A phenylalanine on a helical stretch is the landmark of this site on a DUF3108 domain-containing protein from Spiribacter. Nearby strands offer more hydrophobic side chains, bordered by charged ones. All structures here, and all verdicts on whether a mutation helps, harms or spares binding, come from computation rather than measurement.

Target sequence: MMPGRRVITAGLAMLLTVVGVGPSGSAAAGAESAFEPPPAFSARYDVRKAGLTLGHARLRFRRPAESRYLYRLSIRPSRIAGLFYSSTVREMSIGRIQADGFRPDVYRYNRSGGDDQRKAELRFDWDTLRVVNDIDDRPWRMDITRDTIDRVISPLQLMHDLTERDGDDELVYRIADGGTLKTYVLRIGERTTVDTPAGRFEALTIRRSDTDSDRETTLWVAPALGYLAVQVEQREDGDRNFRMVLNTVDGLPADTP

Starting minibinder, 63 residues: MEVFEKLYKKLESAKSKEDVRDIMKESWEENAGGKITFAEYVEDFSDFVQYLFYLLLHKMGYN

Folding the sequences together gives this model.
Amino acid sequence: MMPGRRVITAGLAMLLTVVGVGPSGSAAAGAESAFEPPPAFSARYDVRKAGLTLGHARLRFRRPAESRYLYRLSIRPSRIAGLFYSSTVREMSIGRIQADGFRPDVYRYNRSGGDDQRKAELRFDWDTLRVVNDIDDRPWRMDITRDTIDRVISPLQLMHDLTERDGDDELVYRIADGGTLKTYVLRIGERTTVDTPAGRFEALTIRRSDTDSDRETTLWVAPALGYLAVQVEQREDGDRNFRMVLNTVDGLPADTP
Amino acid sequence: MEVFEKLYKKLESAKSKEDVRDIMKESWEENAGGKITFAEYVEDFSDFVQYLFYLLLHKMGYN
């Protein structure tokens, strides 16, 4: 029998949280453009595999102070799947808002409520340019760069970067993940119309291909929602493996004066 | 797998515990009645749902 009771990890941040920032190299320093985070908002997504709704994702972005943010993501089983599977995933990013973007202080990941539980906590030290993870059985430290962000806040960084972008087809992000500093390149593609439970949206396509496999992650981000993703899809070997689709959103678009 | 995907899809419209049981029982009678017990069928379906979450978490990179 296949290991339906085991969990094996692949690059999750790639579905919702891995995005690129500005032009390649030092020109991406935020001194040239004023960073403007989105307003406070909440969003809910249906999480599907081959048309089956497996769960729901909820995003919550808050600004408890002018220069501070709190961002949460949770993924829970659907009502029906919850009869057979009870694990919940939670991610959180807390930090500062600065002229060049989000500056995480703490990223947390928690999977609980099921047979296989996991925690991670990344603490950013911007004075020494290091990230420390000491909550796991095997603590680690790693060097980072000034433009490094966590995996969960990066889609919100993308929302701003797309409003300021002109001309480049490529965005690059540095992500602190699993004891390594990862570099992700996202390619901006064509516009298309996406139908979702939350409405019909014109969306810009953002693609990331994994160089080691046939996996592709595609985000459809809607200018009308400040480039919030209205759909995310990950495919492997030409098959659609799973998809997230916007169900509801509150606080976006921002009111126009 | 096709059988259980269809069963999952039918269950998405269920409105009560009774609906869930009725849909599960109908599926069992149609596809496996006389070969395995209903309890065994429910256990096999539970394994299928857990496998779907294994795949989801794998794609999400958790672990």

The binder's first helix lies against target Leu52, Leu54 and Ile80. Its third helix runs from target Phe84 toward Val47, Val89 and Phe242. Each round mutates the template, meaning the best binder so far.

## Round 1: Y8K, N63Y

Y8K with N63Y is disfavored by the calculation, and no reliable complex emerges. In the template's first helix, Tyr8 rests on target Leu52 and Leu54 and hydrogen-bonds to Ser78 and the Thr53 backbone. Terminal Asn63 touches target Ile8. Lysine probably cannot replace both ring and hydroxyl, though either mutation could be responsible.

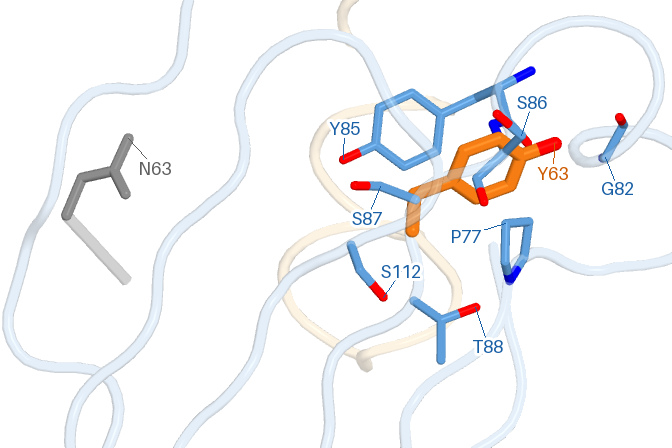
N63Y laid onto the template's pose near target Tyr85 and Ser86, with the old side chain gray, the new one orange and target residues blue. Dashes in these pictures mark polar contacts in a single prediction; the discussion ignores those that don't recur across predictions.

## Round 2: A14E, G61I

For A14E and G61I, the predicted effect is negative. Both sit in binder loops: the Ala14 backbone hydrogen-bonds to target Arg79, while Gly61 grazes target Gly11, Leu12 and Arg151. The variant cannot be placed with confidence. Branched isoleucine may restrict a turn that glycine permits, but the glutamate's share is unknown.

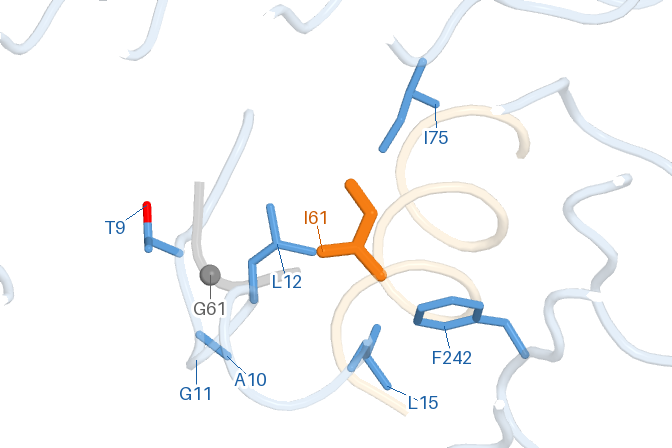
G61I overlaid on the template's pose, with target Gly11, Leu12 and Leu15.

## Round 3: L56E, L57V

The pair L56E and L57V is disfavored, leaving the binding mode uncertain. On the third helix, Leu56 sits among target Val47, Leu54 and Phe242, and Leu57 meets target Val89. Glutamate would bring a charge into a nonpolar patch, while valine shortens the reach and suits a helix less well. Either could explain the result.

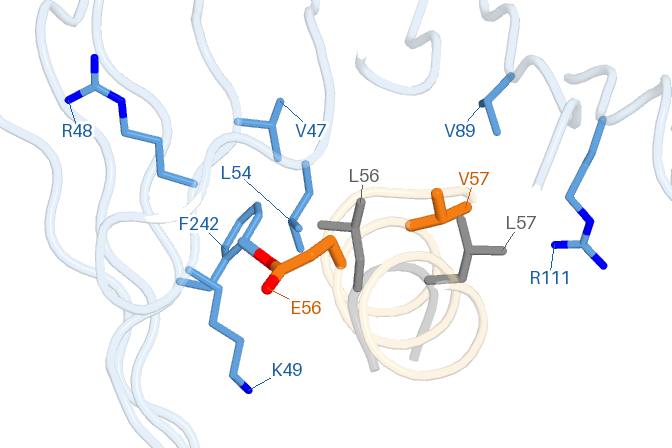
L56E and L57V with target Val47, Leu54, Val89 and Phe242.

## Round 4: L11Y, Y62A

Combining L11Y and Y62A has a negative predicted effect, with no dependable pose. Binder Leu11, in the first helix, contacts target Ile80. Tyr62, in the tail, lies against target Leu12, Val89, Glu91 and Tyr109 and hydrogen-bonds to Glu91. Alanine may leave too little side chain there, or tyrosine may crowd Ile80.

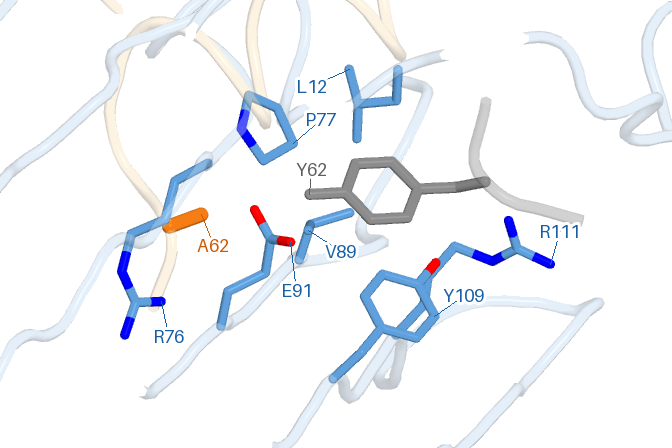
Y62A superimposed on the template's pose, with target Val89, Glu91 and Tyr109.

## Round 5: L52V

L52V alone is disfavored by the calculation. Binder Leu52, on the third helix, leans on target Leu54, and with valine the model no longer settles on a complex. Hydrophobicity alone seems insufficient, so leucine's length or its preference for helices probably matters.

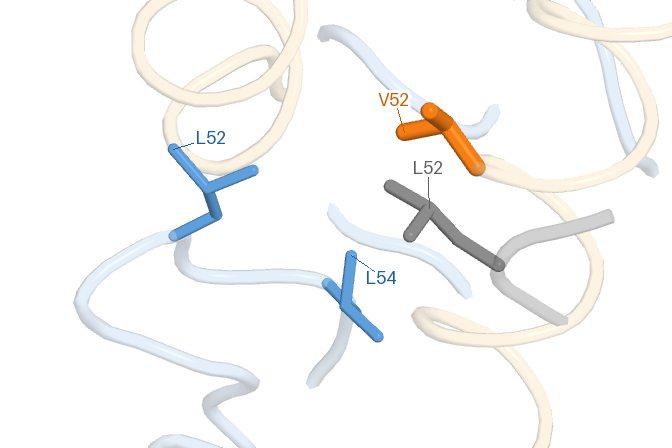
L52V placed on the template's pose beside target Leu52 and Leu54.

## Round 6: A14Y

A14Y leaves predicted binding essentially unchanged, so it is not kept. The new tyrosine preserves the backbone hydrogen bond to target Arg79 and adds packing against Arg79, Ile80 and Leu83. Binder Met60 also picks up target Leu16. This loop evidently has room for a ring, but the added contacts bring no clear benefit.

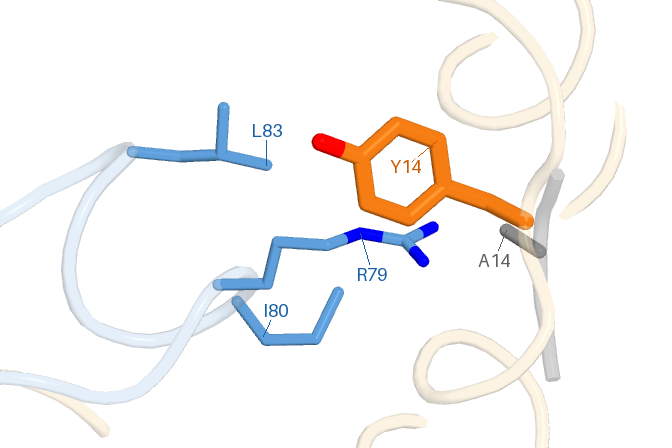
A14Y with target Arg79, Ile80 and Leu83.

## Round 7: L55F

With L55F, the predicted effect is negative and the docking becomes unreliable. Leu55, on the binder's third helix, only brushes target Lys49, so the contacts do not explain the loss. The rigid ring might disturb the binder's own packing.

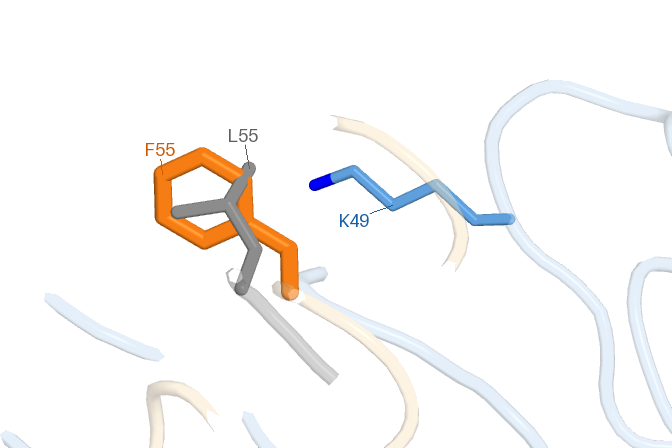
L55F next to target Lys49.

## Round 8: F53Y, H58Q

The calculation disfavors F53Y with H58Q and finds no convincing pose. Both lie on the third helix, where Phe53 nestles against target Leu54, Pro77 and Tyr85 and His58 has no lasting target contact. An added hydroxyl could be costly in that mostly nonpolar setting, although H58Q cannot be ruled out.

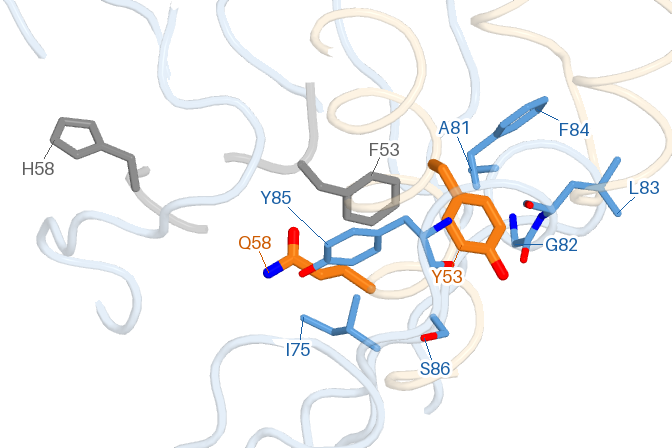
F53Y and H58Q laid onto the template's pose, with target Ala81, Phe84 and Tyr85.

## Round 9: Y54I, M60I

Y54I together with M60I is disfavored, again without a trustworthy complex. Binder Tyr54 makes no persistent contact with the target. Met60, at the end of the same helix, reaches target Leu15, Val47, Ile75 and Phe242, and its backbone pairs with that of Leu12. Isoleucine may fit worse than flexible methionine, or losing Tyr54 may weaken the fold.

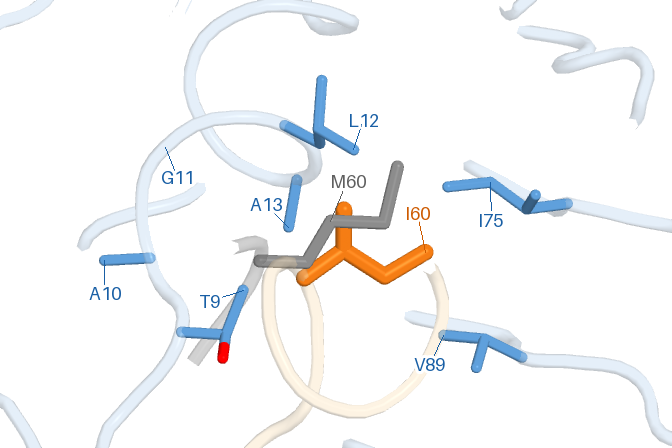
M60I with target Leu12, Ile75 and Val89.

## Round 10: L52R

The predicted effect of L52R is negative, and the variant's position on the target is unresolved. Arginine puts a charge where binder Leu52 meets nonpolar target Leu54. Taken with L52V, this suggests that the position needs both leucine's shape and its hydrophobicity.

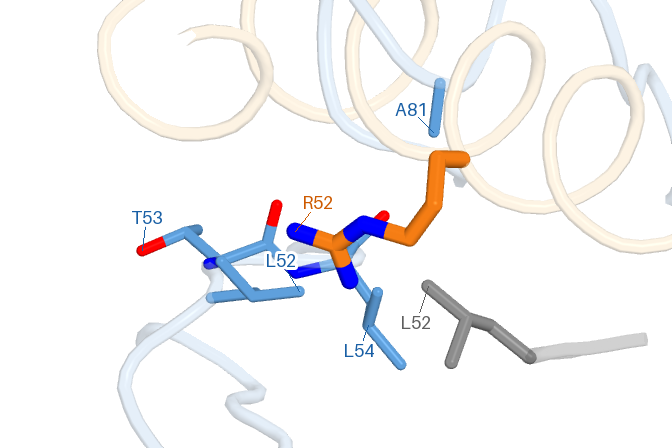
L52R overlaid on the template's pose near target Leu52, Leu54 and Ala81.

## Round 11: L57F

L57F is favored by the calculation and becomes the template. Where leucine meets only target Val89, phenylalanine also reaches Tyr85 and Arg111. The ring plausibly fills space that smaller side chains leave open, consistent with the L57V variant. Elsewhere, binder Leu52 gains target Lys49 and Leu55 gains Phe242, while Lys59 loses Asn241 and Met60 loses Phe242.

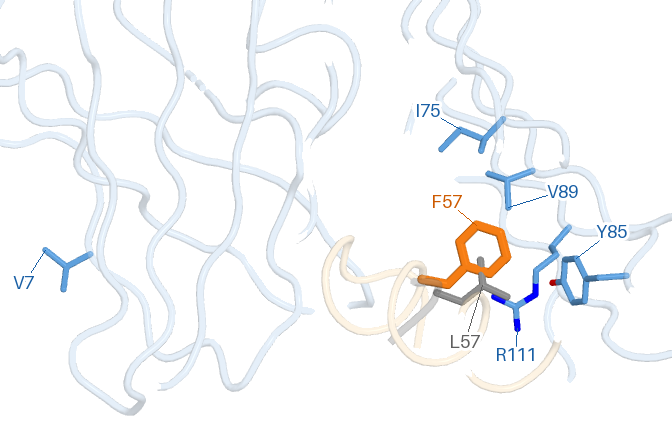
L57F with target Tyr85, Val89 and Arg111.

## Round 12: E5K, Y8H

E5K with Y8H is strongly disfavored, and no credible pose remains. In this template, Glu5 lies against target Leu52, while Tyr8 contacts target Leu52, Thr53 and Ala81 and retains its hydrogen bonds. Histidine is probably too short and polar to do the same. Both Tyr8 replacements accompany a predicted loss, but neither is isolated, and the charge reversal at position 5 may contribute.

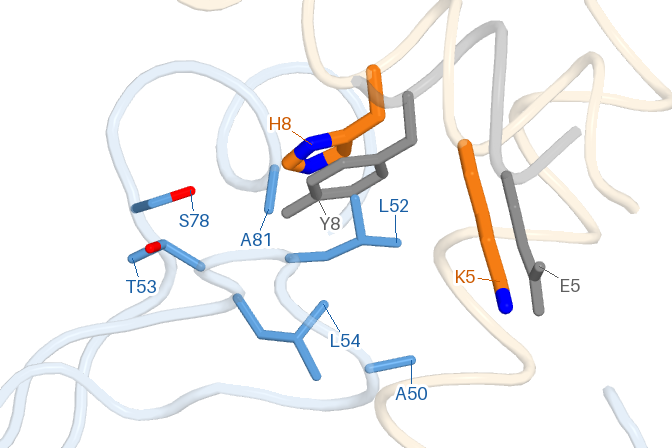
Y8H and E5K with target Leu52, Thr53 and Ser78.

## Round 13: V49A

V49A has a large negative predicted effect. Val49, on the binder's third helix, fits against target Ala81 and Phe84, and the alanine variant has no well-defined binding mode. Trimming the side chain likely leaves a gap in a close hydrophobic fit.

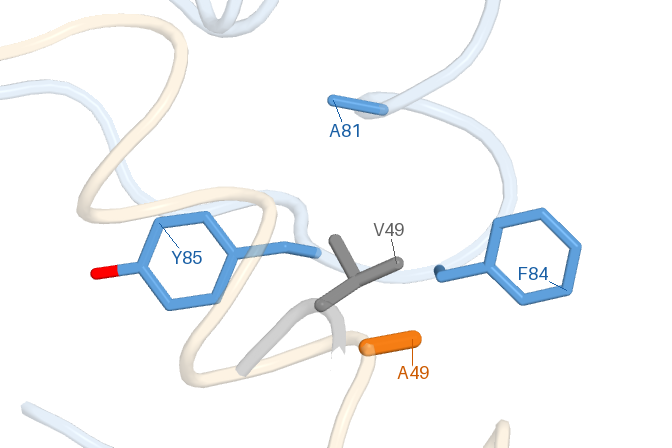
V49A superimposed on the template's pose, with target Ala81, Phe84 and Tyr85.

## Round 14: D19E, S46A

D19E and S46A together are strongly favored, and both enter the template. Position 19, in the second helix, has no stable target contact before or after. Position 46, in the third, touches target Phe84 as either serine or alanine. Removing the hydroxyl may suit that ring, and both new residues favor helices more than the old, but neither can be credited alone.

Binder Leu56 exchanges target Leu54 for Leu12, Phe57 gains Ile75, and His58 hydrogen-bonds to Arg111. Binder Glu12 loses a backbone hydrogen bond to target Arg79, and Lys59 leaves Phe242. These shifts do not clearly account for so large a predicted gain.

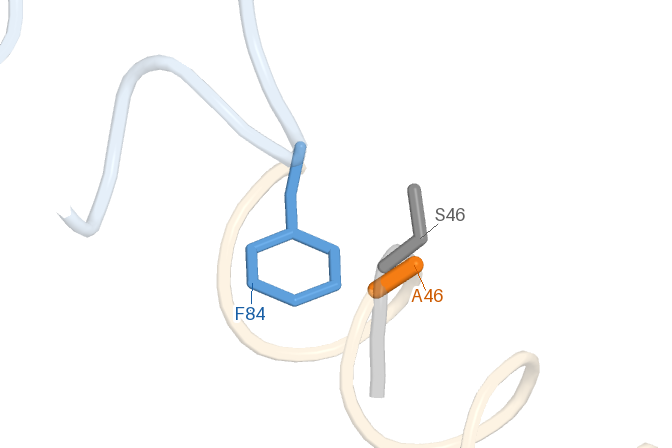
S46A beside target Phe84.

## Round 15: S27D, K59Q

For S27D with K59Q, the predicted effect is positive, and the pair is carried forward. Position 27, in the second helix, stays out of regular contact with the target. Lys59, late in the third helix, has a salt bridge to target Glu236 and a backbone hydrogen bond to Arg215. Glutamine instead hydrogen-bonds to target Lys49 and the Arg240 backbone and rests on Phe242. A neutral amide may suit this largely basic neighborhood, though Asp27 could share the credit.

Binder Tyr8, Gln50 and Leu55 gain target Ile80, Tyr85 and Lys49, respectively. Binder Leu52, Leu55 and Leu56 give up target Lys49, Phe242 and Leu12, in that order.

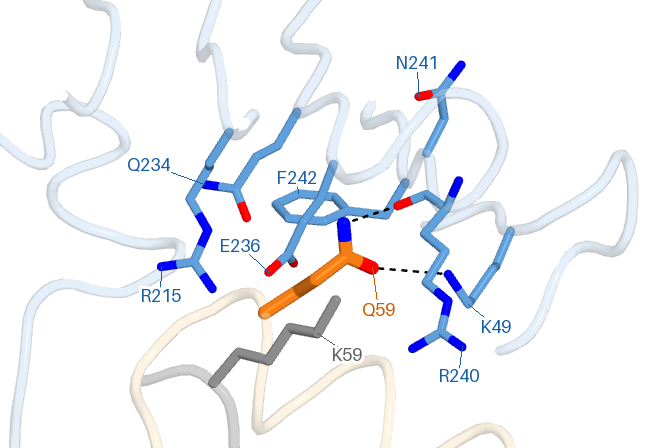
K59Q with target Lys49, Glu236, Arg240 and Phe242.

## Round 16: E5L, Y62L

E5L with Y62L is about neutral in the calculation, and the template stands. Leu5 touches target Leu52 as glutamate does. Leu62 gives up tyrosine's hydrogen bond to target Glu91 and its packing on Ile75, Val89 and Arg151. It still contacts Glu91 and Tyr109, and its backbone bonds to Arg111 and now Tyr109. Binder Gln59 adds a backbone hydrogen bond to target Gln234. The aromatic ring therefore appears dispensable, unless Leu5 offsets its loss.

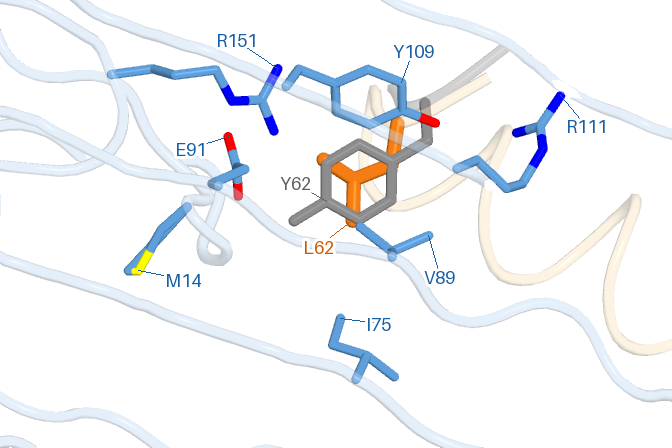
Y62L with target Glu91, Tyr109 and Arg111.

## Round 17: K9I, V49Y

The calculation strongly disfavors K9I with V49Y, yielding no secure pose. Binder Lys9, in the first helix, lies along target Leu52, and Val49 meets target Ala81 and Phe84. Tyrosine may overfill the space that alanine seems to underfill, although K9I could also be at fault.

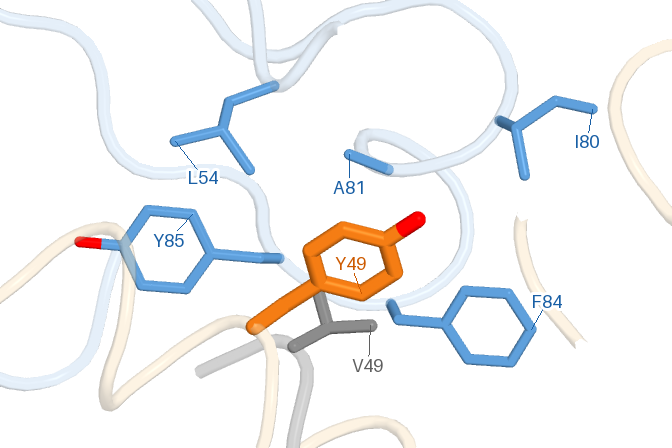
V49Y with target Ile80, Ala81 and Phe84.

## What the predictions favor

The best design comes from round 15 and carries D19E, S27D, S46A, L57F and K59Q. It has a confidently modelled interface and is strongly favored over the start.

Final sequence: MEVFEKLYKKLESAKSKEEVRDIMKEDWEENAGGKITFAEYVEDFADFVQYLFYLLFHQMGYN

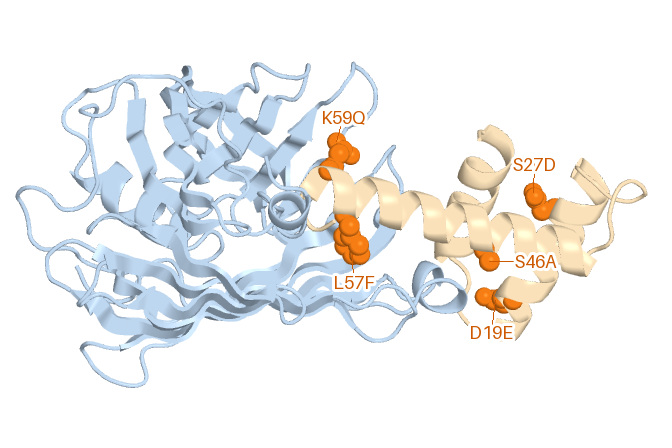
The final complex, with the target pale blue, the binder pale orange and the side chains that differ from the start as orange spheres.

The predictions favor a hydrophobic third helix with closely matched side chains. The clearest evidence, from single mutations, supports valine at binder position 49 against target Ala81 and Phe84, leucine at 52 against target Leu54, and phenylalanine at 57 against target Tyr85, Val89 and Arg111. Shrinking 49 or 52, charging 52, and placing phenylalanine at 55 are all disfavored.

Paired mutations give more tentative support to alanine at binder position 46 beside target Phe84 and neutral glutamine at 59 near target Lys49, adopted with Glu19 and Asp27. They also argue for keeping binder Tyr8 by target Thr53 and Ser78, and nonpolar Phe53, Leu56 and Met60 on the surface formed by target Val47, Leu54, Ile75, Pro77 and Phe242. Lysine or histidine at 8, tyrosine at 49 or 53, and glutamate at 56 appear only in disfavored variants. The binder's edges look more forgiving: tyrosine at 14, or leucine at both 5 and 62, changes the contacts with little effect on predicted binding.